The target is the Rieske iron-sulfur subunit of the cytochrome bc1 complex from Actinomycetota.

Target sequence: MSAVGGAGGGRTAVADVDASAPVGTVVPAELDGLPVTVVRHEGGWVVVDDECTHAACPFGADGEVFDGHVLACNCHGSEFDLRTGEVLLGPAERALTVRALAVVEGRLVVAGDGPADRP

Starting nanobody binder, numbered sequentially along the chain: QVQLVESGGGLVQPGGSLRLSCAASGFTFNKYVVNWYRQVPGQGLEWVTSIDVGGYPEYADSVKGRFTVSRDNPKSTVSLQMNSLKPEDTGVYYCMAFVQNGIEPRHWGQGTQVTVSS

A model of the two together, with the target as the first chain:
């Protein structure tokens, strides 16, 4: 799957989704040409930058979800809350930027970022 | 069963030293990264130090230069030498072990109390 150039003026597609994907699914992807990681947690789909804020280890390779909402970096053991991005356990000190994704026709798109999502 | 057990805590005066130990049983220790955390009164867990599978250490800025972590894989132990202790080092110290790049459960010890007070 890939970002398609036909997304001009509309929502930015991040990835296709398997509607049966379980909580804990971690999928590498790209957003605007930059590596990101798409995660299914108990509250839905989100996207984060691919790199742990401690030492830039990639979540696509070293990330693990547990307790329904915790993203662990298994490089050095940091943990983050996928609902807020907050650090739950160091050595990381900086939060993740977490963006909610919506499912539109089997595709994951960034919520609240396009014209259709504006209040 | 899988266990981690911390030991070596106690009461010391500021400027003193303690040596903590984290002893493992029930798993293949040499594949595990070991982190030390401390529970500071009124705050959550604070990361103190890590030692990776190759024995490469990393330290929080607040303890760098005063604490030294080391591991002895044949004995399945990690040691934390704490020098020049300060009252702000007071807390319950926990070791946690996990497999780097793995999906195995994380293992926590029960903790050992360190109190630095005059």
């Amino acid at each position: 799957m890939s970002a398609v150039g036909g997304a001009g003026g509309g929502r930015t597609a991040v990835a296709d989704v398997d509607a049966s994907a379980p909580v804990g699914t971690v999928v590498p992807a790209e957003l605007d040409g930059l590596p990101v990681t798409v995660v299914r947690h108990e509250g839905g789909w989100v996207v984060v930058d691919d790199e742990c804020t401690h030492a830039a280890c990639p979540f696509g390779a070293d990330g693990e979800v547990f307790d329904g909402h915790v993203l662990a970096c298994n490089c050095h053991g940091s943990e983050f809350d996928l609902r807020t991005g907050e650090v739950l356990l160091g050595p990381a000190e900086r939060a993740l930027t977490v963006r909610a994704l919506a499912v539109v026709e089997g595709r994951l798109v960034v919520a609240g970022d396009g014209p259709a999502d504006r209040p | 069963q899988v266990q981690l057990v911390e030991s070596g805590g106690g009461l010391v005066q500021p400027g003193g030293s303690l040596r903590l130990s984290c002893a493992a049983s029930g798993f293949t220790f040499n594949k595990y990264v070991v982190n030390w955390y401390r529970q500071v009164p009124g705050q959550g867990l604070e990361w103190v130090t890590s030692i990776d599978v190759g024995g490469y250490p990393e330290y929080a800025d607040s303890v760098k230069g005063r604490f030294t972590v080391s591991r002895d894989n044949p004995k399945s132990t990690v040691s934390l030498q704490m020098n020049s202790l300060k009252p702000e080092d007071t807390g319950v110290y926990y070791c946690m072990a996990f497999v780097q790049n793995g999906i195995e459960p994380r293992h926590w010890g029960q903790g050992t109390q360190v109190t630095v007070s005059s």

Every structure and effect reported here comes from computational prediction rather than measurement.

## Mutant 1: CDR2 and CDR3

Are p.Gly54Asp, p.Gly102Gln and p.Ile103Arg worth making in the binder? Probably, yes: binding is predicted to improve over the starting design. Arg103 lies against the target's Glu64, as isoleucine does, and adds a hydrogen bond to the Gly63 backbone. A positive side chain plausibly suits this acidic patch, though the replacements are not tested separately. Binder position 102 keeps its backbone hydrogen bond to the target's Asn74, and position 54 makes no steady contact either way. All three enter the template, the best design so far.

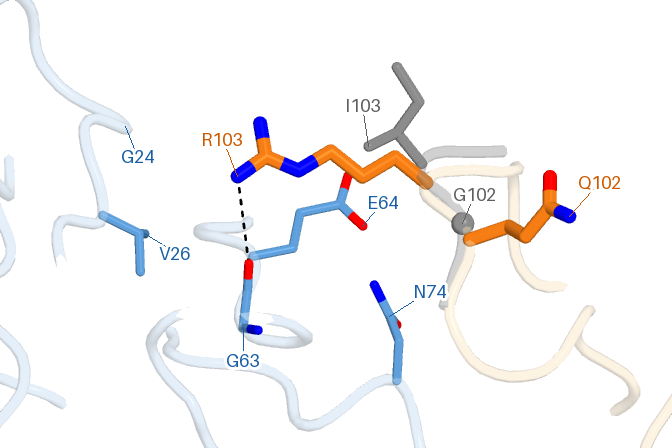
Binder replacements p.Ile103Arg and p.Gly102Gln near target Gly63, Glu64 and Asn74, with old side chains gray, new ones orange and target residues blue. Each close-up shows one of several predicted models, with close polar atoms joined by dashes; the description keeps to bonds found in a majority of the models.

## Mutant 2: CDR3

Were the binder to carry p.Gln100Met, p.Asn101Tyr and p.Arg106Trp, how would it fare? Likely far worse than the template, which stays. Arg106 forms a salt bridge with the target's Glu79 and hydrogen bonds to Asn74 and the backbones of Cys73 and Gly77. Tryptophan rests on this patch without those bonds. Met100 loses glutamine's hydrogen bond to the target's Cys75 backbone, and Tyr101 leaves Asp62 for Cys75. The lost polar bonds may explain the drop.

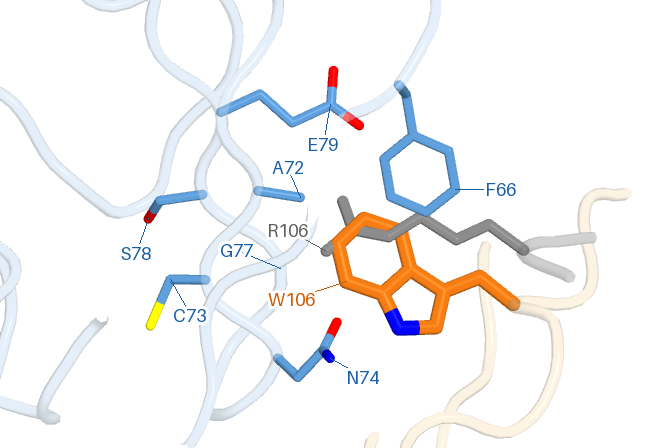
Binder p.Arg106Trp beside target Ala72, Asn74, Gly77 and Glu79.

## Mutant 3: CDR3

How do p.Phe98Val and p.Gln102Tyr affect the favourability of binding? It is predicted to go down, so neither is kept. Phe98 covers the target's stretch from Asn74 to Gly77, while the smaller valine misses Cys75. Tyr102 leans on the target's Glu64 and gives up the backbone bond to Asn74. Binder residues 100 and 101 also change partners, suggesting a rearranged loop.

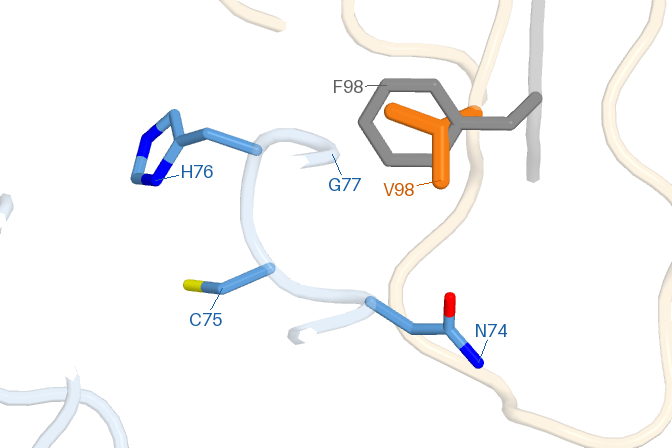
Binder p.Phe98Val beside target Asn74, Cys75, His76 and Gly77.

## Mutant 4: CDR3

Would a p.Arg106Lys binder lose grip on the target? Yes, its predicted grip loosens, and arginine stays. Lysine preserves the salt bridge to the target's Glu79 but loses the hydrogen bonds to Cys73, Asn74 and Gly77 and the contact with Phe66. Binder residues 101 to 103 lose contacts too. Charge alone seems insufficient: arginine's broad guanidinium group can bond to several partners at once.

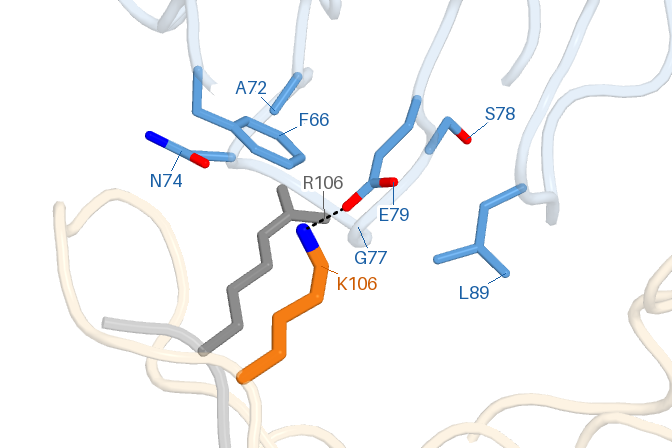
Binder p.Arg106Lys near target Phe66, Asn74, Gly77 and Glu79.

## Mutant 5: CDR3

Is it worth trying p.Asn101Phe with p.Arg103Leu? Probably not; binding is predicted to fall, and the template stands. Phe101 adds contact with the target's Cys75, but Leu103 abandons Gly63 and Glu64 for Phe66 and Asn74. The binder's Arg106 meanwhile loses its hold on the target's Phe66 and Cys73. The new hydrophobic contacts apparently fail to repay the lost polar ones.

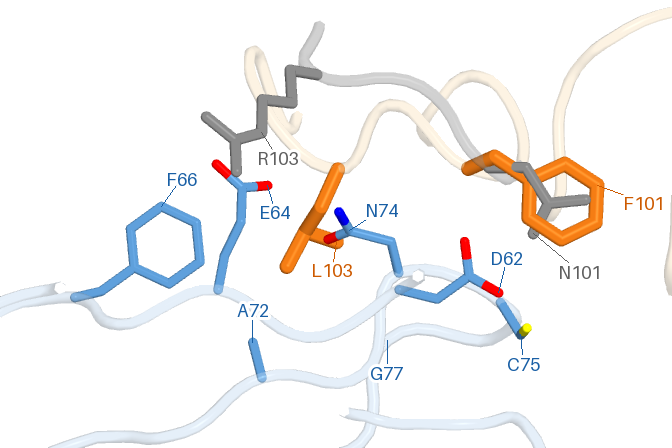
Binder p.Arg103Leu and p.Asn101Phe near target Asp62, Glu64, Phe66 and Cys75, with the old binder laid onto the new pose.

## Mutant 6: CDR1 and CDR3

How would a binder with p.Asn35Leu, p.Phe98Trp and p.Val99Ala compare with the template? Likely much worse, so it is set aside. In the template, Asn35 hydrogen bonds to the target's His76 backbone, Phe98 covers the same loop, and Val99 only grazes Asn74. The mutant cannot be placed reliably on the target, so its contacts offer no explanation.

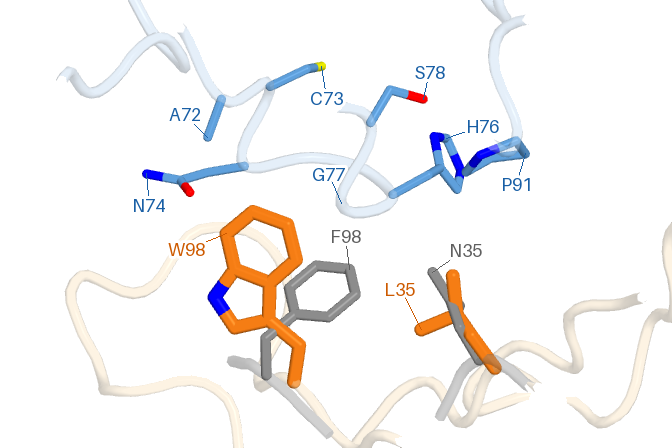
Binder p.Phe98Trp and p.Asn35Leu, drawn with target Asn74, His76, Gly77 and Pro91.

## Mutant 7: CDR3

What does p.Arg106Gln do to the favourability of binding? It drops sharply in the prediction, and arginine remains. Of arginine's whole network, glutamine retains only a link to the target's Glu79, now a hydrogen bond in place of a salt bridge. Together with the lysine result, this suggests that both charge and multiple hydrogen bonds matter here.

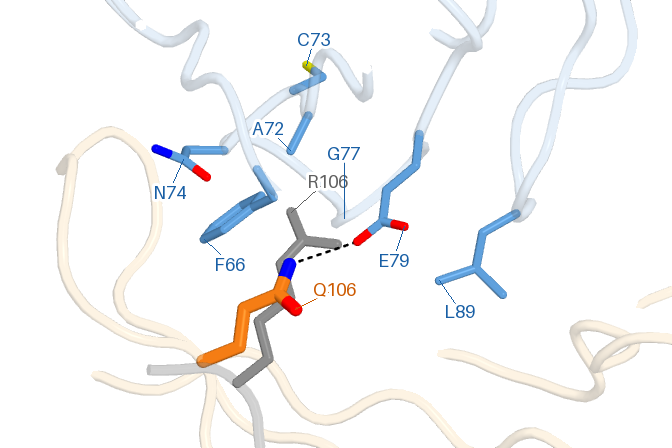
Binder p.Arg106Gln near target Cys73, Asn74, Gly77 and Glu79.

## Mutant 8: CDR3

Would p.Gln100Tyr and p.Gln102Val cost the binder grip? Yes, a looser hold is expected, and both are dropped. Tyr100 still sits against the target's Cys75 but no longer bonds to its backbone. Val102 merely brushes the target's Glu64 and Asn74, losing the backbone bond to the latter. Either missing hydrogen bond could contribute.

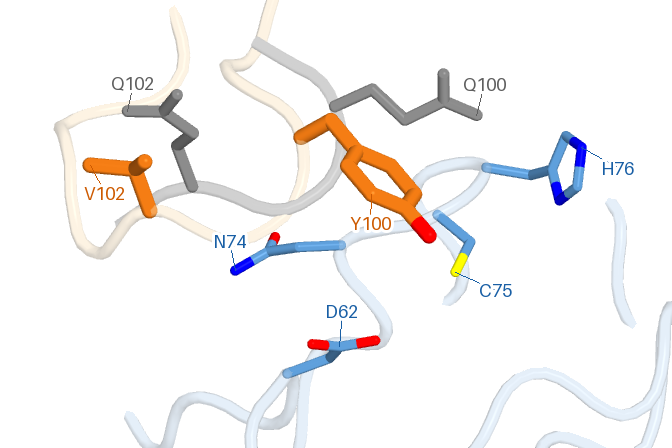
Binder p.Gln100Tyr and p.Gln102Val near target Asp62, Asn74 and Cys75.

## Mutant 9: CDR3

Are p.Asn101Arg and p.Glu104Thr worth making? Probably, yes: a gain in binding is predicted, and both join the template. Arg101 keeps asparagine's backbone bond to the target's Asn74 and its contact with Asp62, while adding a salt bridge to Asp62 and contact with Cys75. Binder position 104 has no steady partner before or after. The salt bridge is an appealing explanation, but removing a negative charge near an acidic surface could also help.

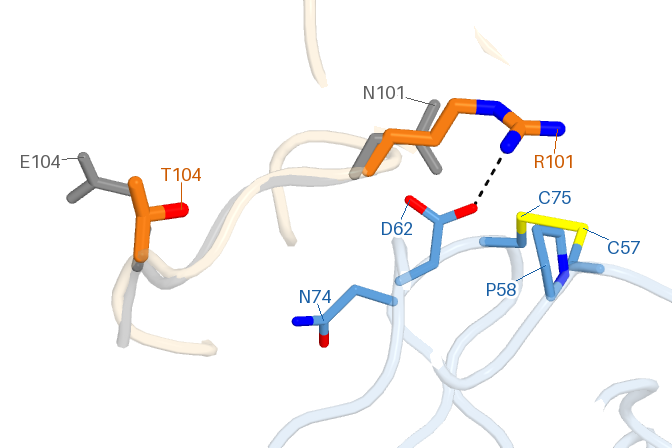
Binder p.Asn101Arg and p.Glu104Thr near target Asp62, Asn74 and Cys75.

## Mutant 10: CDR3

Were the binder to carry p.Phe98Asn and p.Gln100Ser, how would it do? Likely far worse than the template, so neither is adopted. Asn98 trades the ring's broad coverage of the target's loop for one hydrogen bond to the Asn74 backbone. The short Ser100 hardly reaches the target and loses the bond to Cys75. Shrinking both side chains probably leaves this loop poorly covered.

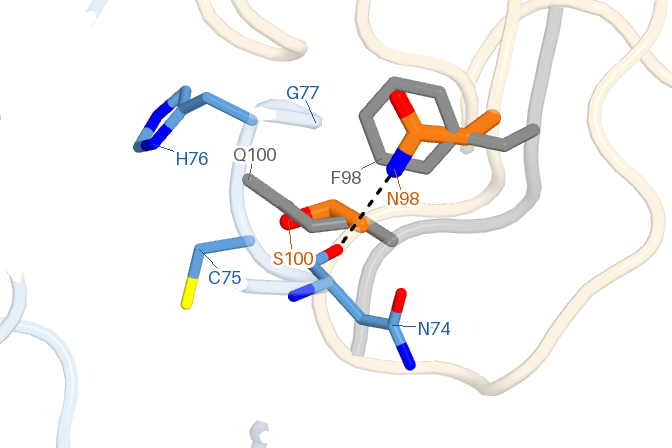
Binder p.Phe98Asn and p.Gln100Ser beside target Asn74, Cys75, His76 and Gly77.

## Mutant 11: CDR1

How does p.Asn35Asp affect the favourability of binding? It is computed to go down, so asparagine stays. Aspartate has nearly the same shape but cannot donate the hydrogen bond to the target's His76 backbone, and it only skims His76, Gly77 and Pro91. A negative charge without a partner may be costly here.

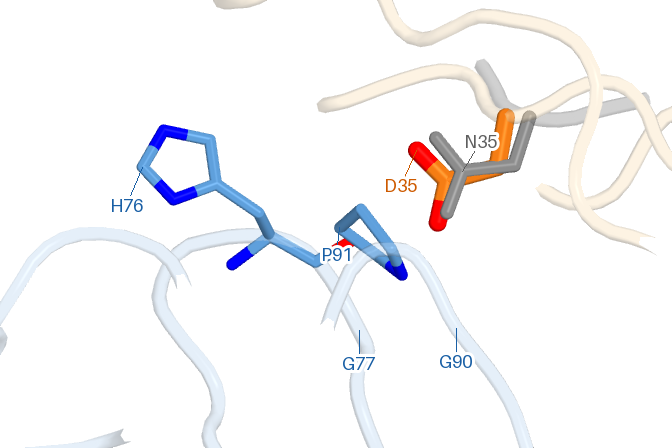
Binder p.Asn35Asp near target His76, Gly77 and Pro91.

## Mutant 12: CDR3

Would the binder lose grip with p.Gln100Lys and p.Arg106Lys? Yes, a large loss is predicted, and the template is unchanged. Lys100 touches the target's Cys75 without glutamine's hydrogen bond. Lys106 again keeps the salt bridge to the target's Glu79 but sheds arginine's hydrogen bonds. Its earlier solo result suggests that it accounts for part of the loss.

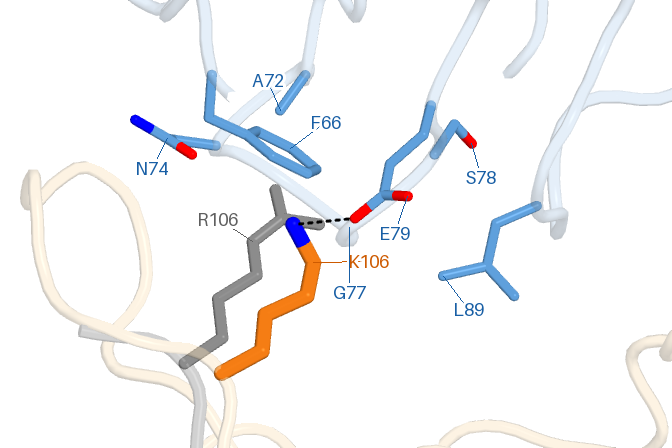
Binder p.Arg106Lys near target Phe66, Asn74, Gly77 and Glu79.

## Mutant 13: CDR1

Is p.Asn35Pro worth it? Not for binding: little change is expected, and it is not carried forward. Proline loses the hydrogen bond to the target's His76 and makes no steady contact of its own. That bond therefore looks dispensable, which points to charge as the likelier trouble with aspartate.

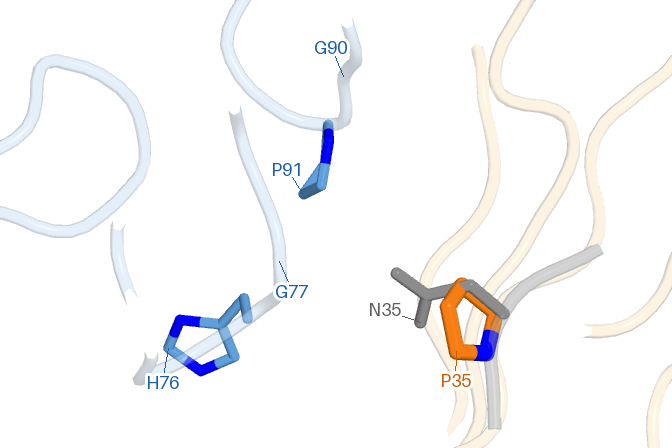
Binder p.Asn35Pro near target His76, Gly77 and Pro91.

## Mutant 14: CDR3

How would a p.Gln102Leu binder fare? Likely on par with the template, which keeps glutamine. Both residues bond to the target's Asn74 through their own backbone, so the side chain probably matters little as long as the loop holds its shape.

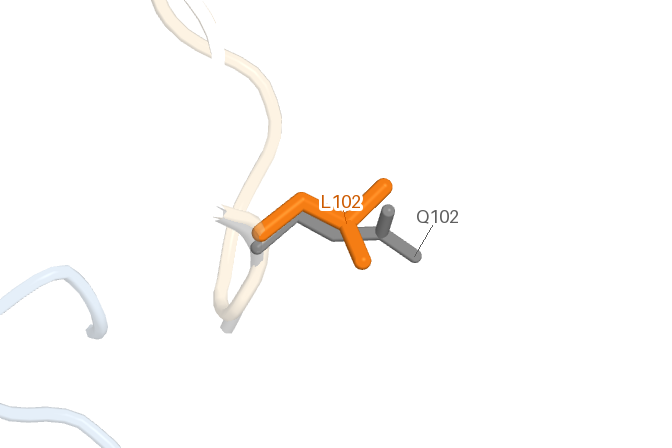
Binder p.Gln102Leu, with no target residue close enough to be drawn.

## Mutant 15: CDR1 and CDR3

What happens to the favourability of binding with p.Asn35Asp, p.Phe98Tyr and p.Gln102Arg? It falls steeply in the prediction, and none is kept. Asp35, already unfavourable alone, has no steady partner. Tyr98 bonds to the target's His76 backbone but stops covering Asn74, Cys75 and Gly77, and Arg102 loses the backbone bond to Asn74. The binder's Arg103 gains a salt bridge to the target's Glu64, but Arg101 and Arg106 lose contacts, and the binder's Asp61 ends up near the target's like-charged Glu93.

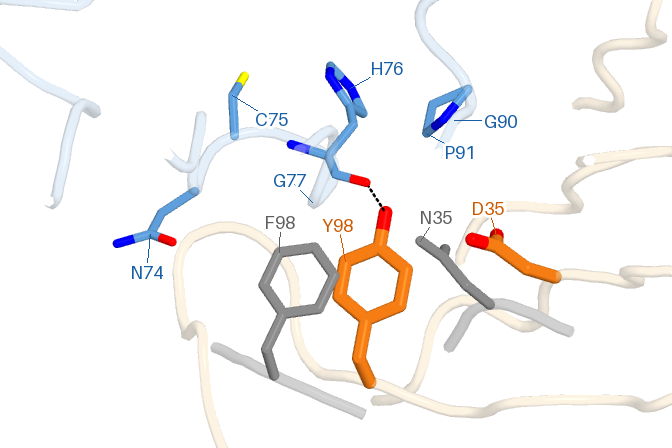
Binder p.Phe98Tyr and p.Asn35Asp near target Asn74, His76, Gly77 and Pro91.

## Mutant 16: CDR1 and CDR3

Would p.Asn35Leu, p.Phe98Met and p.Arg106Tyr loosen the binder's grip? Yes, greatly, according to the prediction, so the template stands. Met98 covers the same four target residues as phenylalanine, while Leu35 only brushes His76 and Pro91. Tyr106 forfeits the salt bridge to the target's Glu79 and all of arginine's hydrogen bonds, making it the leading suspect, though it is not tested alone.

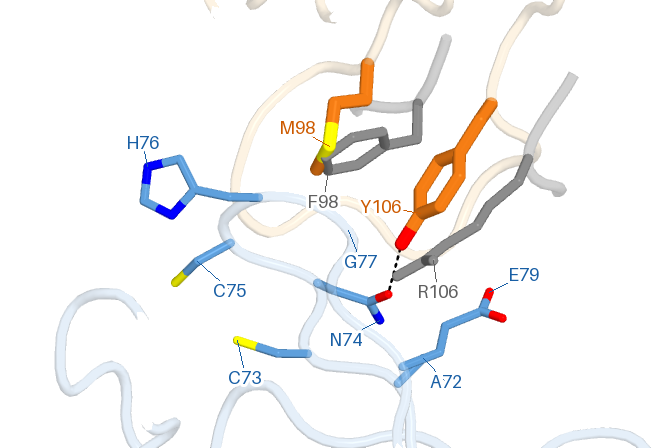
Binder p.Arg106Tyr and p.Phe98Met near target Asn74, His76, Gly77 and Glu79.

## Mutant 17: CDR3

Is there anything to gain from p.Gln100Thr? Probably not; predicted binding stays about the same, and glutamine is retained. Threonine packs less against the target's Cys75 but hydrogen bonds to the backbones of both Cys75 and Asn74. A shorter polar residue seems adequate provided it still makes such bonds.

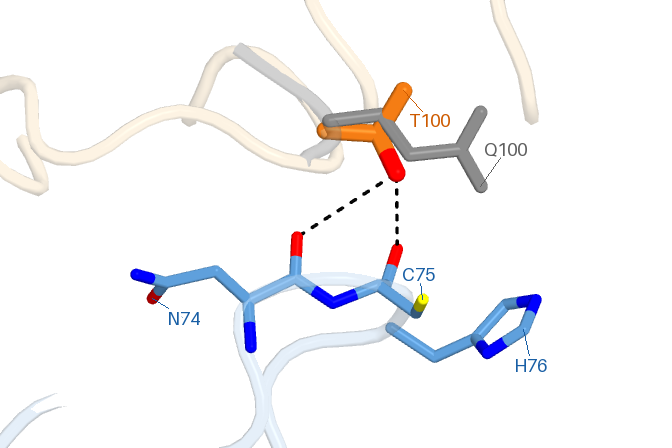
Binder p.Gln100Thr beside target Asn74, Cys75 and His76.

## Mutant 18: CDR1 and CDR3

Were the binder to carry p.Val33Tyr, p.Arg101Phe and p.Arg106Lys, how would it fare? Likely level with the template, which is not replaced. Val33 scarcely reaches the target's Cys75, whereas Tyr33 rests against His76. Phe101 loses the salt bridge to the target's Asp62. Lys106 holds Glu79 and Gly77 on the target but releases Phe66, Cys73 and Asn74. The tyrosine may be offsetting these losses.

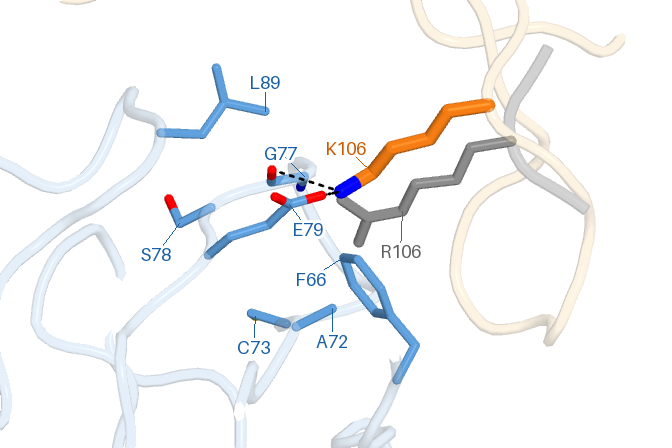
Binder p.Arg106Lys near target Phe66, Cys73, Gly77 and Glu79.

## Mutant 19: CDR1

How does p.Val33Tyr alone affect the favourability of binding? It is predicted to go up, and the replacement enters the template. The larger aromatic side chain reaches the target's His76, probably filling space that valine leaves open. This supports the idea that tyrosine compensates for losses in the previous mutant.

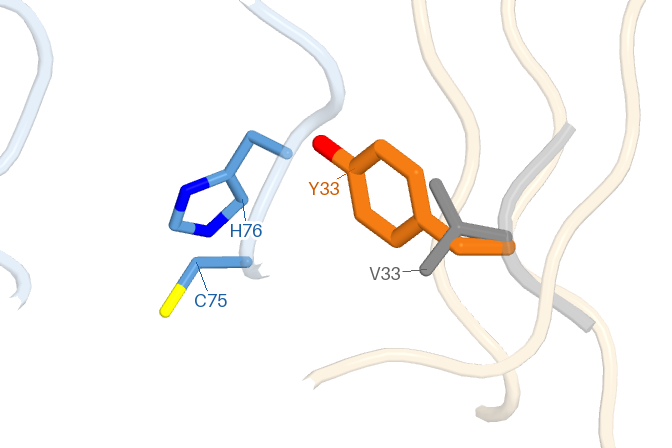
Binder p.Val33Tyr beside target Cys75 and His76.

## What does this target want from a binder?

The best design overall is mutant 19, which carries p.Val33Tyr, p.Gly54Asp, p.Asn101Arg, p.Gly102Gln, p.Ile103Arg and p.Glu104Thr. It is predicted to bind far better than the starting design, with a confidently modelled interface.

Final sequence: QVQLVESGGGLVQPGGSLRLSCAASGFTFNKYYVNWYRQVPGQGLEWVTSIDVDGYPEYADSVKGRFTVSRDNPKSTVSLQMNSLKPEDTGVYYCMAFVQRQRTPRHWGQGTQVTVSS

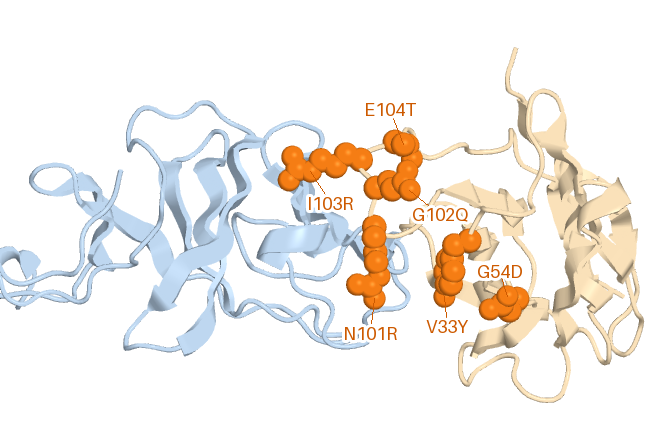
The whole final complex, with the target pale blue, the binder pale orange and side chains that differ from the start as orange spheres.

The predictions favour large side chains covering the target's loop from Asn74 to Gly77: tyrosine at binder position 33 and phenylalanine at 98, though the latter is only ever replaced in combination. They favour arginines facing the target's acidic residues. The clearest case is Arg106 at Glu79, with its additional hydrogen bonds; Arg101 at Asp62 and Arg103 at Glu64 have less direct support.

Binder position 100 appears to need a hydrogen bond to the target's backbone, which glutamine or threonine supplies. Position 102 works through its own backbone and accepts glutamine or leucine. The framework contacts are never varied: binder Tyr37, Leu45, Trp47 and Trp108 meet the target's Leu89 to Pro91. Nor is Glu58 in CDR2, which bonds to the target's His54.

The predictions argue against replacing Arg106, even with lysine, and against aspartate at binder position 35. They also disfavour combinations that shrink Phe98 to valine or asparagine, or that trade CDR3's hydrogen bonds for hydrophobic bulk.